# Side-chain replacements in a minibinder against a bacterial methyltransferase-related protein

The surface this binder covers combines several helices, short strands and a loop rich in alanine and proline, with charged side chains among the nonpolar ones. It belongs to a bacterial methylated-DNA-[protein]-cysteine S-methyltransferase DNA binding domain-containing protein, and the sequence here may be just one domain of it.

Target: MTAKEKIEQAAPAFVANLEGAKAEKWKADTMLIPSPAMIREAIAGIPKGETKTVVQLREELAEANGADVTCPRATTIGWYLVAEAAAEDATDDTPWWRLTRDGKPEPKLPGGRDGQRGKLAAEGVRI

Starting minibinder, 66 residues: QNLSFENLSEDEKLETQVKLLYEYFKEDFDGDMAKQFFENIEQQMGEEIKKRAKELFEEYLKLKSQ

Modelled complex:
Amino acid sequence: MTAKEKIEQAAPAFVANLEGAKAEKWKADTMLIPSPAMIREAIAGIPKGETKTVVQLREELAEANGADVTCPRATTIGWYLVAEAAAEDATDDTPWWRLTRDGKPEPKLPGGRDGQRGKLAAEGVRI
Amino acid sequence: QNLSFENLSEDEKLETQVKLLYEYFKEDFDGDMAKQFFENIEQQMGEEIKKRAKELFEEYLKLKSQ
Repeated sequence: MTAKEKIEQAAPAFVANLEGAKAEKWKADTMLIPSPAMIREAIAGIPKGETKTVVQLREELAEANGADVTCPRATTIGWYLVAEAAAEDATDDTPWWRLTRDGKPEPKLPGGRDGQRGKLAAEGVRI
Repeated sequence: QNLSFENLSEDEKLETQVKLLYEYFKEDFDGDMAKQFFENIEQQMGEEIKKRAKELFEEYLKLKSQ
């Protein structure tokens, strides 16, 4: 199954209730579980010449969806699927390289750290 | 027409959802998070898909526990 197919077949996003130890761990009562498609749309909104951290994306998604927090693992998995899908399909222009982990190059993206740096440099962004 | 091929395609779709469920909740997995996930599948994708997803998830957990 291709990355594009995995995105299309993934379960829809939802907001989970957190209880007990989980609510304490996250200091939150609700958690958004984003779909890969939701991550794709959020990344598509990052303008050329700008970047966003995964933490910023999670905060924005939580706010937009009425949740206290966003699942970090679901966000990262969605990011990697979106990037892989764009690498498989030259017509997919989703700007996955504009998302960073703490402003640093992400080695697990297509083309590795240098690939991401190169794409950002072409847009006038140095990381 | 190969019915096994069609069933494998259906299972590949649900396997993706089951694997994502496992990956989302690994260290934080418990029955409540799984229940909420399957309730969401039912609400958005229907009872038949939820039922099959639960079967595949239970099979996956048995294999992981070996």

All structures and changes in binding here come from computation, with none measured. A script picks the replacements, and each design is built on and compared with the best one so far, called the parent.

## F25D

Binder Phe25, in helix 1, rests against target Ile33. Replacing it with aspartate is predicted to be deleterious, and the starting design remains the parent. The binder can no longer be placed reliably, plausibly because a short, charged group is a poor partner for isoleucine.

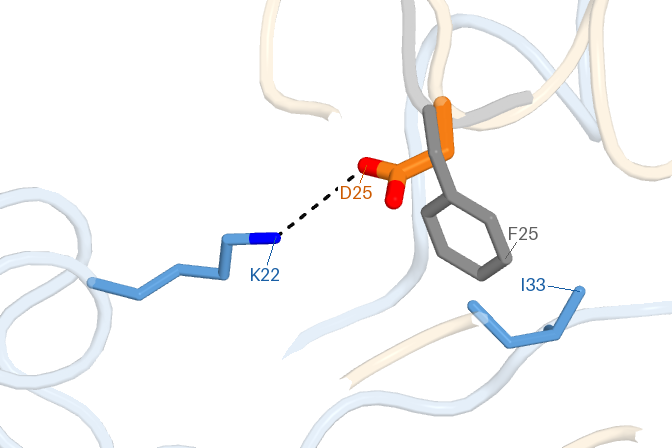
F25D beside target Lys22 and Ile33, with the old side chain gray, the new one orange and target residues blue. These views use one predicted model apiece and draw its polar contacts as dashes; the text counts only contacts that most of the models share.

## Y24K and Q44A

Binder Tyr24, in helix 1, lies against target Ile33, Ala74 and Ile77, while binder Gln44, in helix 2, touches target Pro12. With lysine and alanine in their places, the design ranks lower. Its bound arrangement is uncertain. A charge facing a nonpolar patch is a likely cost, though the two effects cannot be separated.

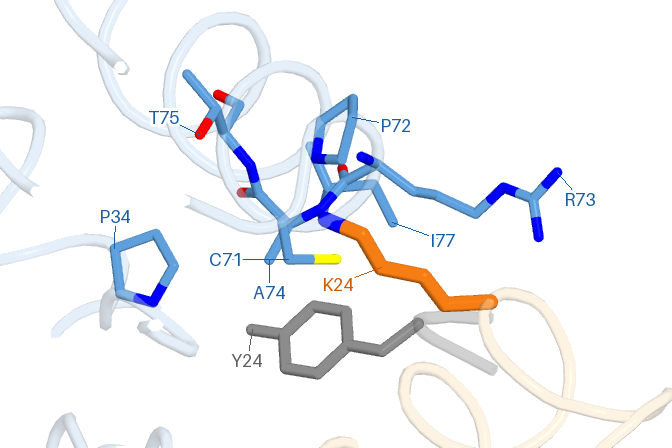
Y24K laid onto the parent's pose, near target Pro34, Arg73, Ala74 and Ile77.

## K13H and F37Y

The binder's Lys13 (helix 1) touches target Gln9, and its Phe37 (helix 2) meets target Ala11 and Phe14. Changing them to histidine and tyrosine is predicted to be neutral, so the parent stays.

His13 adds hydrogen bonds to the backbone and side chain of target Gln9, and Tyr37 keeps the old ring's partners. Other contacts appear elsewhere, but binder Glu27 loses its salt bridge to target Arg73, so gains and losses may cancel.

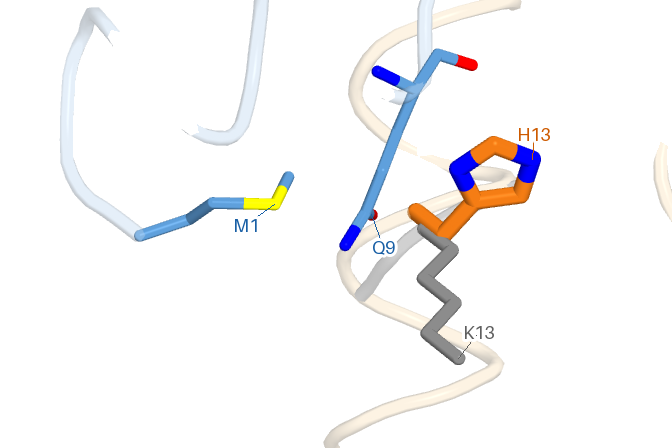
K13H with target Met1 and Gln9.

## T16V and N40H

Binder Thr16, in helix 1, only grazes target Met1 and Lys6, and binder Asn40, in helix 2, sits against target Phe14. Valine and histidine here give a predicted gain, and this design becomes the parent.

Val16 now packs against both of those helix 1 partners. It resembles threonine with a methyl in place of the hydroxyl, which probably suits methionine and the hydrocarbon part of lysine. His40 keeps target Phe14 and adds a hydrogen bond to the backbone of target Pro12, while binder Met33 picks up target Ala16. Either replacement, or both, could be responsible.

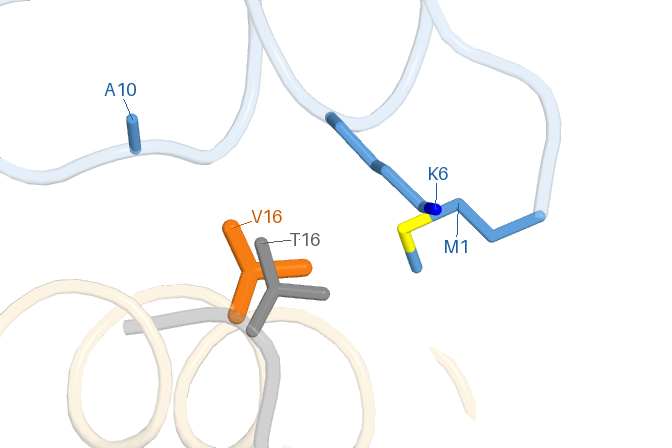
T16V with target Met1, Lys6 and Ala10.

## F25K and F37W

In this parent, binder Phe25 touches target Ile33 and Cys71, and binder Phe37 still meets target Ala11 and Phe14. The lysine and tryptophan design ranks lower and is dropped. Trp37 retains both partners, whereas Lys25 makes no lasting contact with the target. That points toward position 25, without clearing the bulkier tryptophan.

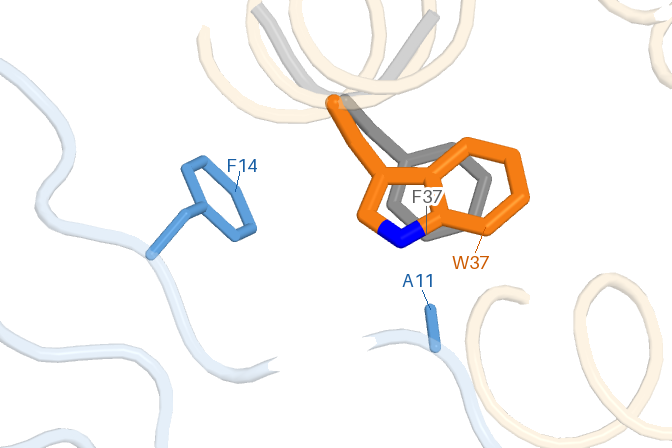
F37W with target Ala11 and Phe14.

## Q36Y

Binder Gln36, in helix 2, lies along target strand residues Ala16 and Asn17 and hydrogen-bonds to the latter's backbone. Tyrosine here is predicted to be harmful. It preserves those interactions and even adds a hydrogen bond to the backbone of target Glu19, although binder Met33 loses target Ala16. The contacts do not clearly explain the result.

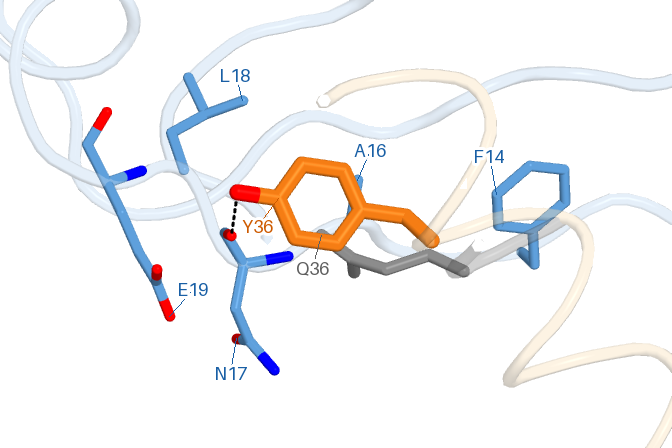
Q36Y with target Ala16, Asn17 and Glu19.

## Y24W

This replacement enlarges binder Tyr24, the ring that meets target Ile33, Ala74 and Ile77. The result is a large predicted loss, with no dependable model of the complex. Being aromatic is evidently not enough: tryptophan may fit the space poorly, and it also lacks tyrosine's hydroxyl.

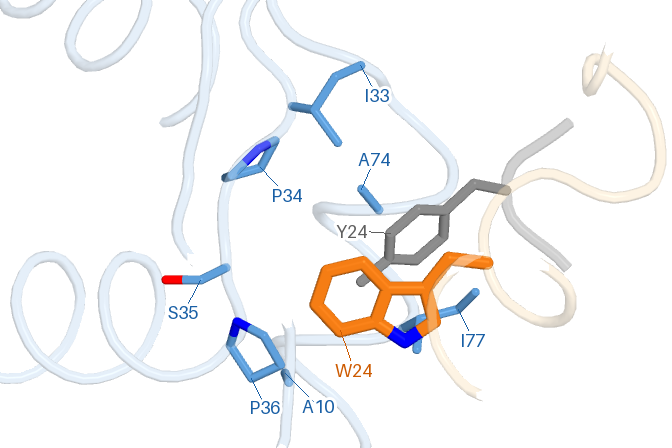
Y24W among target Ile33, Pro34, Pro36, Ala74 and Ile77.

## F25Q

Glutamine takes the place of binder Phe25, which contacts target Ile33 and Cys71. The design ranks lower. Gln25 finds no stable partner on the target. Elsewhere, binder Glu23 gains target Ile77 and binder Met33 loses target Lys22. Since glutamine is uncharged, lost nonpolar packing may be what it shares with aspartate and lysine at this position.

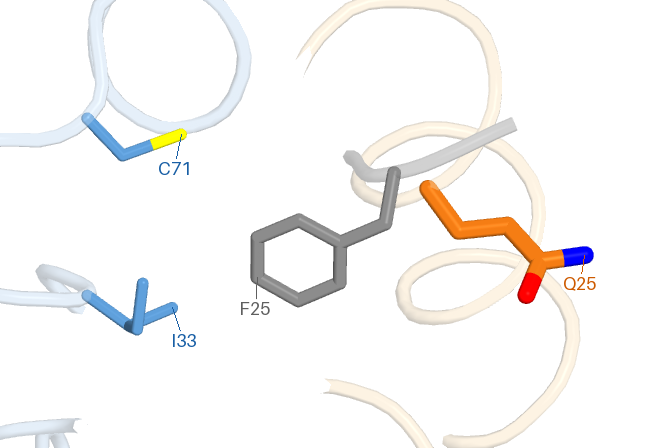
F25Q with target Ile33 and Cys71.

## Y24A and E27W

Alanine removes the binder's Tyr24 ring from target Ile33, Ala74 and Ile77, and tryptophan replaces binder Glu27, a loop residue with no persistent contact in this parent. Together they are predicted to be deleterious. Ala24 reaches only target Ala74, while Trp27 spreads over target Lys22, Met31 and Arg73. The added packing apparently fails to make up for the missing ring, though Trp27 could have costs of its own.

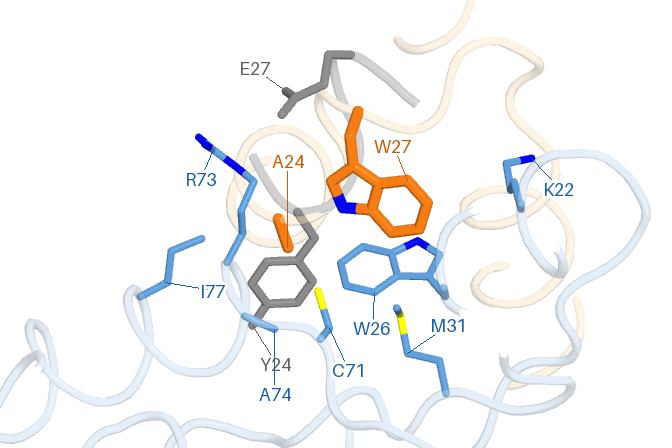
Y24A and E27W with target Lys22, Met31, Arg73, Ala74 and Ile77.

## F25M and M33E

Binder Phe25, against target Ile33 and Cys71, becomes methionine, and binder Met33, which reaches target Ala16 and Lys22 from helix 2, becomes glutamate. This design ranks far lower. Its placement is too uncertain to read contacts from. Losing a rigid ring and putting a charge at a packing position could both contribute, even with a target lysine nearby.

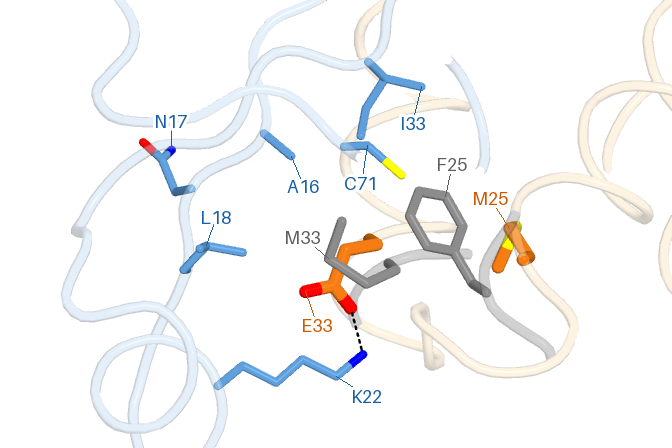
M33E and F25M with target Ala16, Leu18, Lys22, Ile33 and Cys71.

## E23I

Binder Glu23, in helix 1, makes only glancing contact with target Arg73 and Ile77. Isoleucine is predicted to be very harmful, and no trustworthy bound structure emerges. Such light contacts do not explain so large an effect. Glutamate might matter through its attraction to the arginine, or by suiting a helix better than branched isoleucine does.

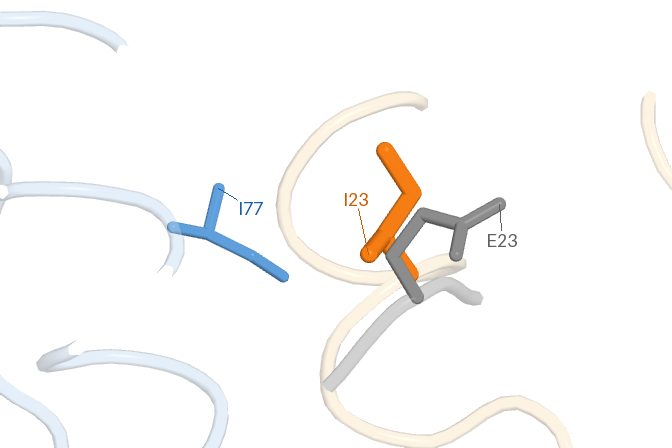
E23I with target Ile77.

## M33Y

Here tyrosine replaces binder Met33, a neighbour of target Ala16 and Lys22. The outcome is a predicted loss. Tyr33 keeps target Lys22 but trades target Ala16 for Leu18. A slim, flexible methionine may follow this surface better than a flat ring can.

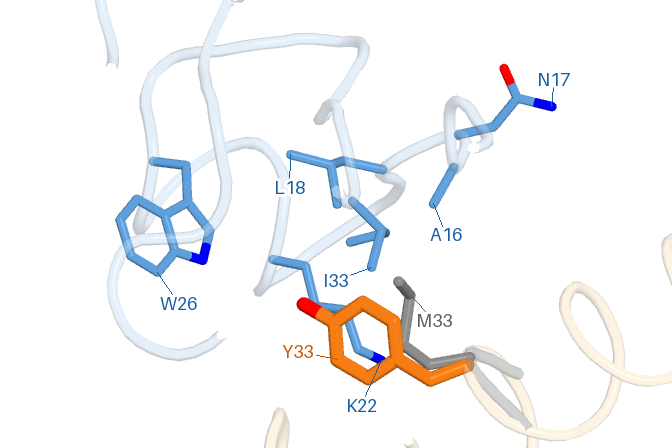
M33Y with target Ala16, Leu18 and Lys22.

## Q17N

Binder Gln17, in helix 1, hydrogen-bonds to the backbone of target Gln9 and touches target Ala10 and Ala11. Shortening it to asparagine is predicted to be beneficial, and Q17N joins T16V and N40H in the parent.

Asn17 keeps those interactions and adds a hydrogen bond to the backbone of target Ala11. Loops often leave backbone groups available for bonding, and the shorter side chain seems to hold its amide at a better distance from them. As the only replacement, it can take the credit.

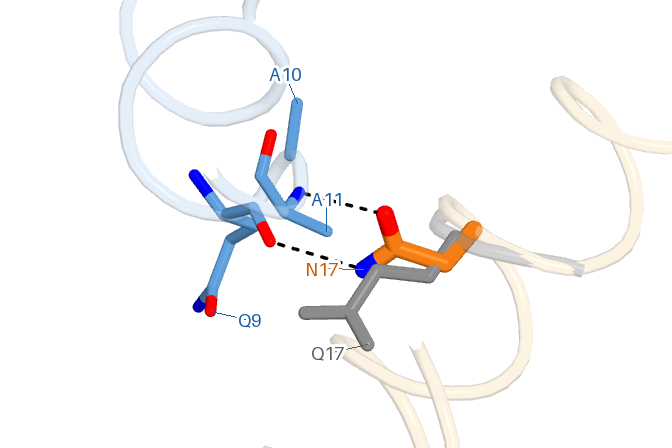
Q17N with target Gln9, Ala10 and Ala11.

## Q36G and Q44A

Two glutamines in binder helix 2 are trimmed: Gln36, which engages target Ala16 and Asn17, and Gln44, which touches target Pro12. A large predicted loss follows.

Gly36 merely brushes target Phe14, with the hydrogen bond to target Asn17 gone, and Ala44 has no consistent partner. Binder Glu12 also loses target Met1. Lost contacts are the likely cause, and glycine may loosen the helix as well.

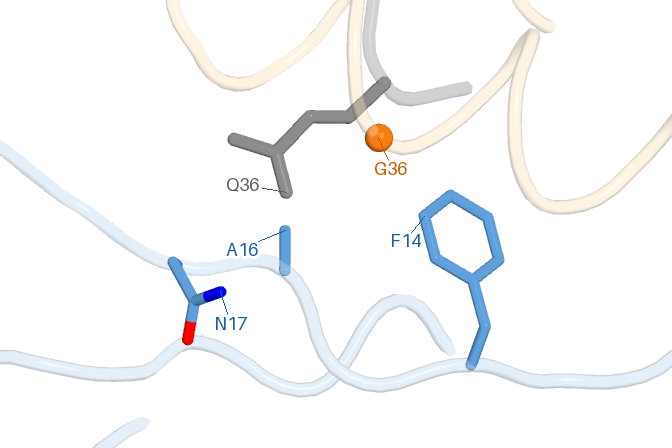
Q36G with target Phe14, Ala16 and Asn17.

## Y24F and F37V

Binder Tyr24, set against target Ile33, Ala74 and Ile77, gives up its hydroxyl, and binder Phe37, now touching target Phe14, shrinks to valine. The pair is predicted to be strongly deleterious, and the binder has no well-defined position. Valine may be too short to replace the ring, or the hydroxyl may matter. This design cannot distinguish the two.

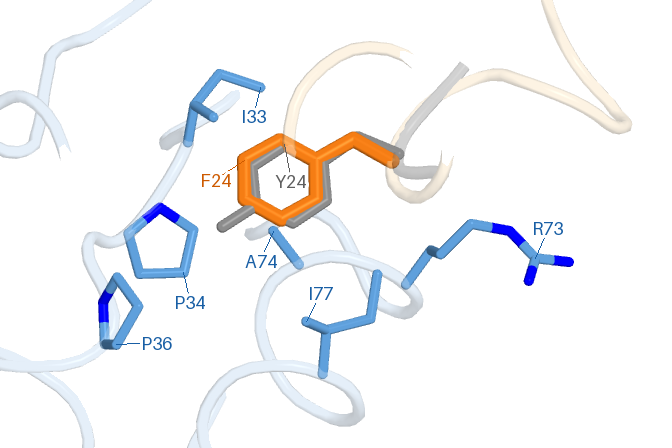
Y24F with target Ile33, Pro34, Ala74 and Ile77.

## S9M and F37E

Methionine replaces binder Ser9, a helix 1 residue with no regular target contact, and glutamate replaces binder Phe37 beside target Phe14. The design ranks far below the parent and yields no reliable complex. Exchanging ring packing for a carboxylate is the more obvious suspect, but S9M is not tested separately.

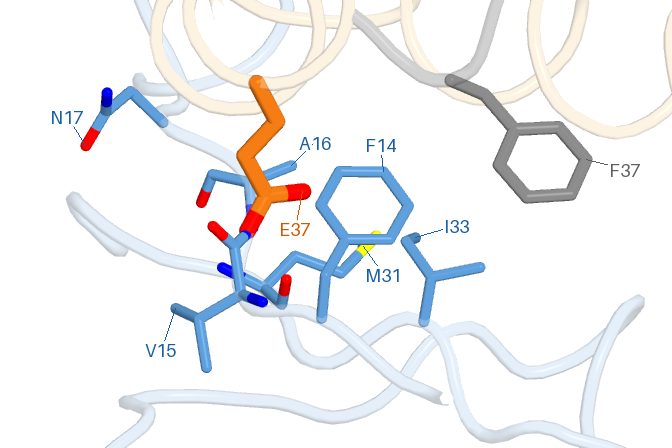
F37E laid onto the parent's pose, near target Phe14, Ala16 and Ile33.

## E12K and M45F

Binder Glu12, in helix 1, touches target Met1, while binder Met45, in helix 2, has no sustained contact. Replacing them with lysine and phenylalanine is predicted to be helpful, and both are carried forward.

Lys12 packs against target Met1 and Gln9 and forms a salt bridge with target Glu5, and Phe45 reaches target Ala11. Farther away, the binder's Glu23 and Glu27 engage target Arg73, and its Asp28 gains a backbone hydrogen bond with target Lys22. Better charge pairing and extra packing may both contribute.

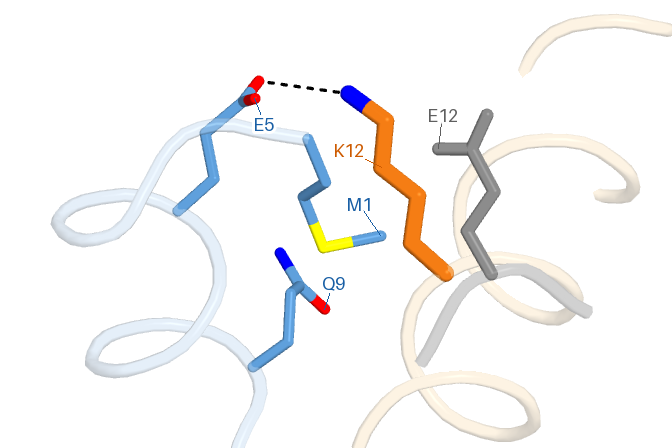
E12K with target Met1, Glu5 and Gln9.

## I41L

Binder Ile41, in helix 2, just skims target Ala11. Its isomer leucine is predicted to be harmless but no improvement, so the parent is kept. Leu41 makes the same faint contact, which probably explains the similar ranking, although binder Glu27 loses its packing against target Arg73.

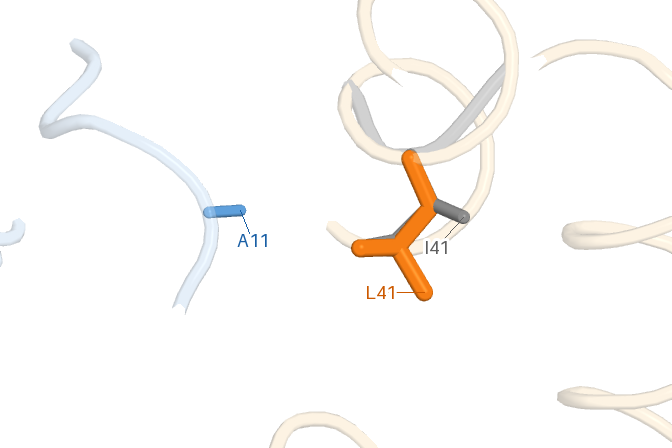
I41L with target Ala11.

## The design with E12K, T16V, Q17N, N40H and M45F

The best design overall carries these five replacements. It ranks far higher than the start, and its interface is predicted with confidence.

Final sequence: QNLSFENLSEDKKLEVNVKLLYEYFKEDFDGDMAKQFFEHIEQQFGEEIKKRAKELFEEYLKLKSQ

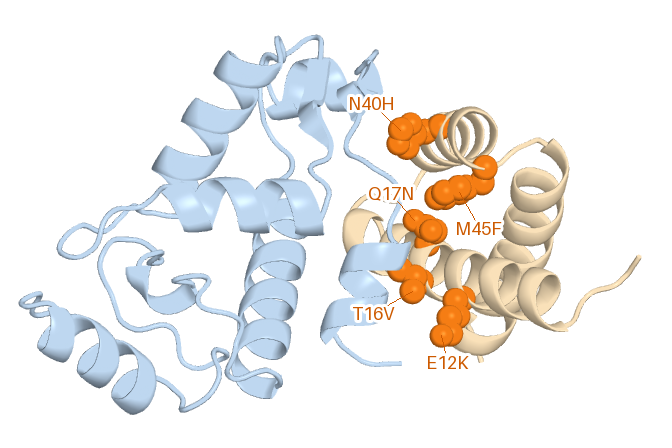
The whole final complex, with the target pale blue, the binder pale orange and side chains that differ from the start as orange spheres.

## What this target wants from a binder

The predictions favor keeping the binder's original packing residues: Tyr24 against target Ile33, Ala74 and Ile77, Phe25 against target Ile33, and a flexible Met33 against target Ala16, Leu18 and Lys22. Binder position 37 appears to want a ring beside target Phe14, with tyrosine seemingly tolerated, although all the evidence there comes from paired replacements.

They also favor polar side chains that reach the target's backbone: binder Asn17 to target Gln9 and Ala11, binder Gln36 to target Asn17, and binder His40 to target Pro12. Around these, the favored binder has a positive Lys12 near target Glu5, a small nonpolar Val16 by target Met1 and Lys6, and an aromatic Phe45 on target Ala11. Of the five retained replacements, only Q17N is shown to bring a predicted gain alone.

The predictions argue against polar or charged side chains at the binder's packing positions, bulkier ones at 24, 33 and 36, and trimming 36 and 44 together. They also favor keeping binder Glu23 over isoleucine, light as its contact with the target looks.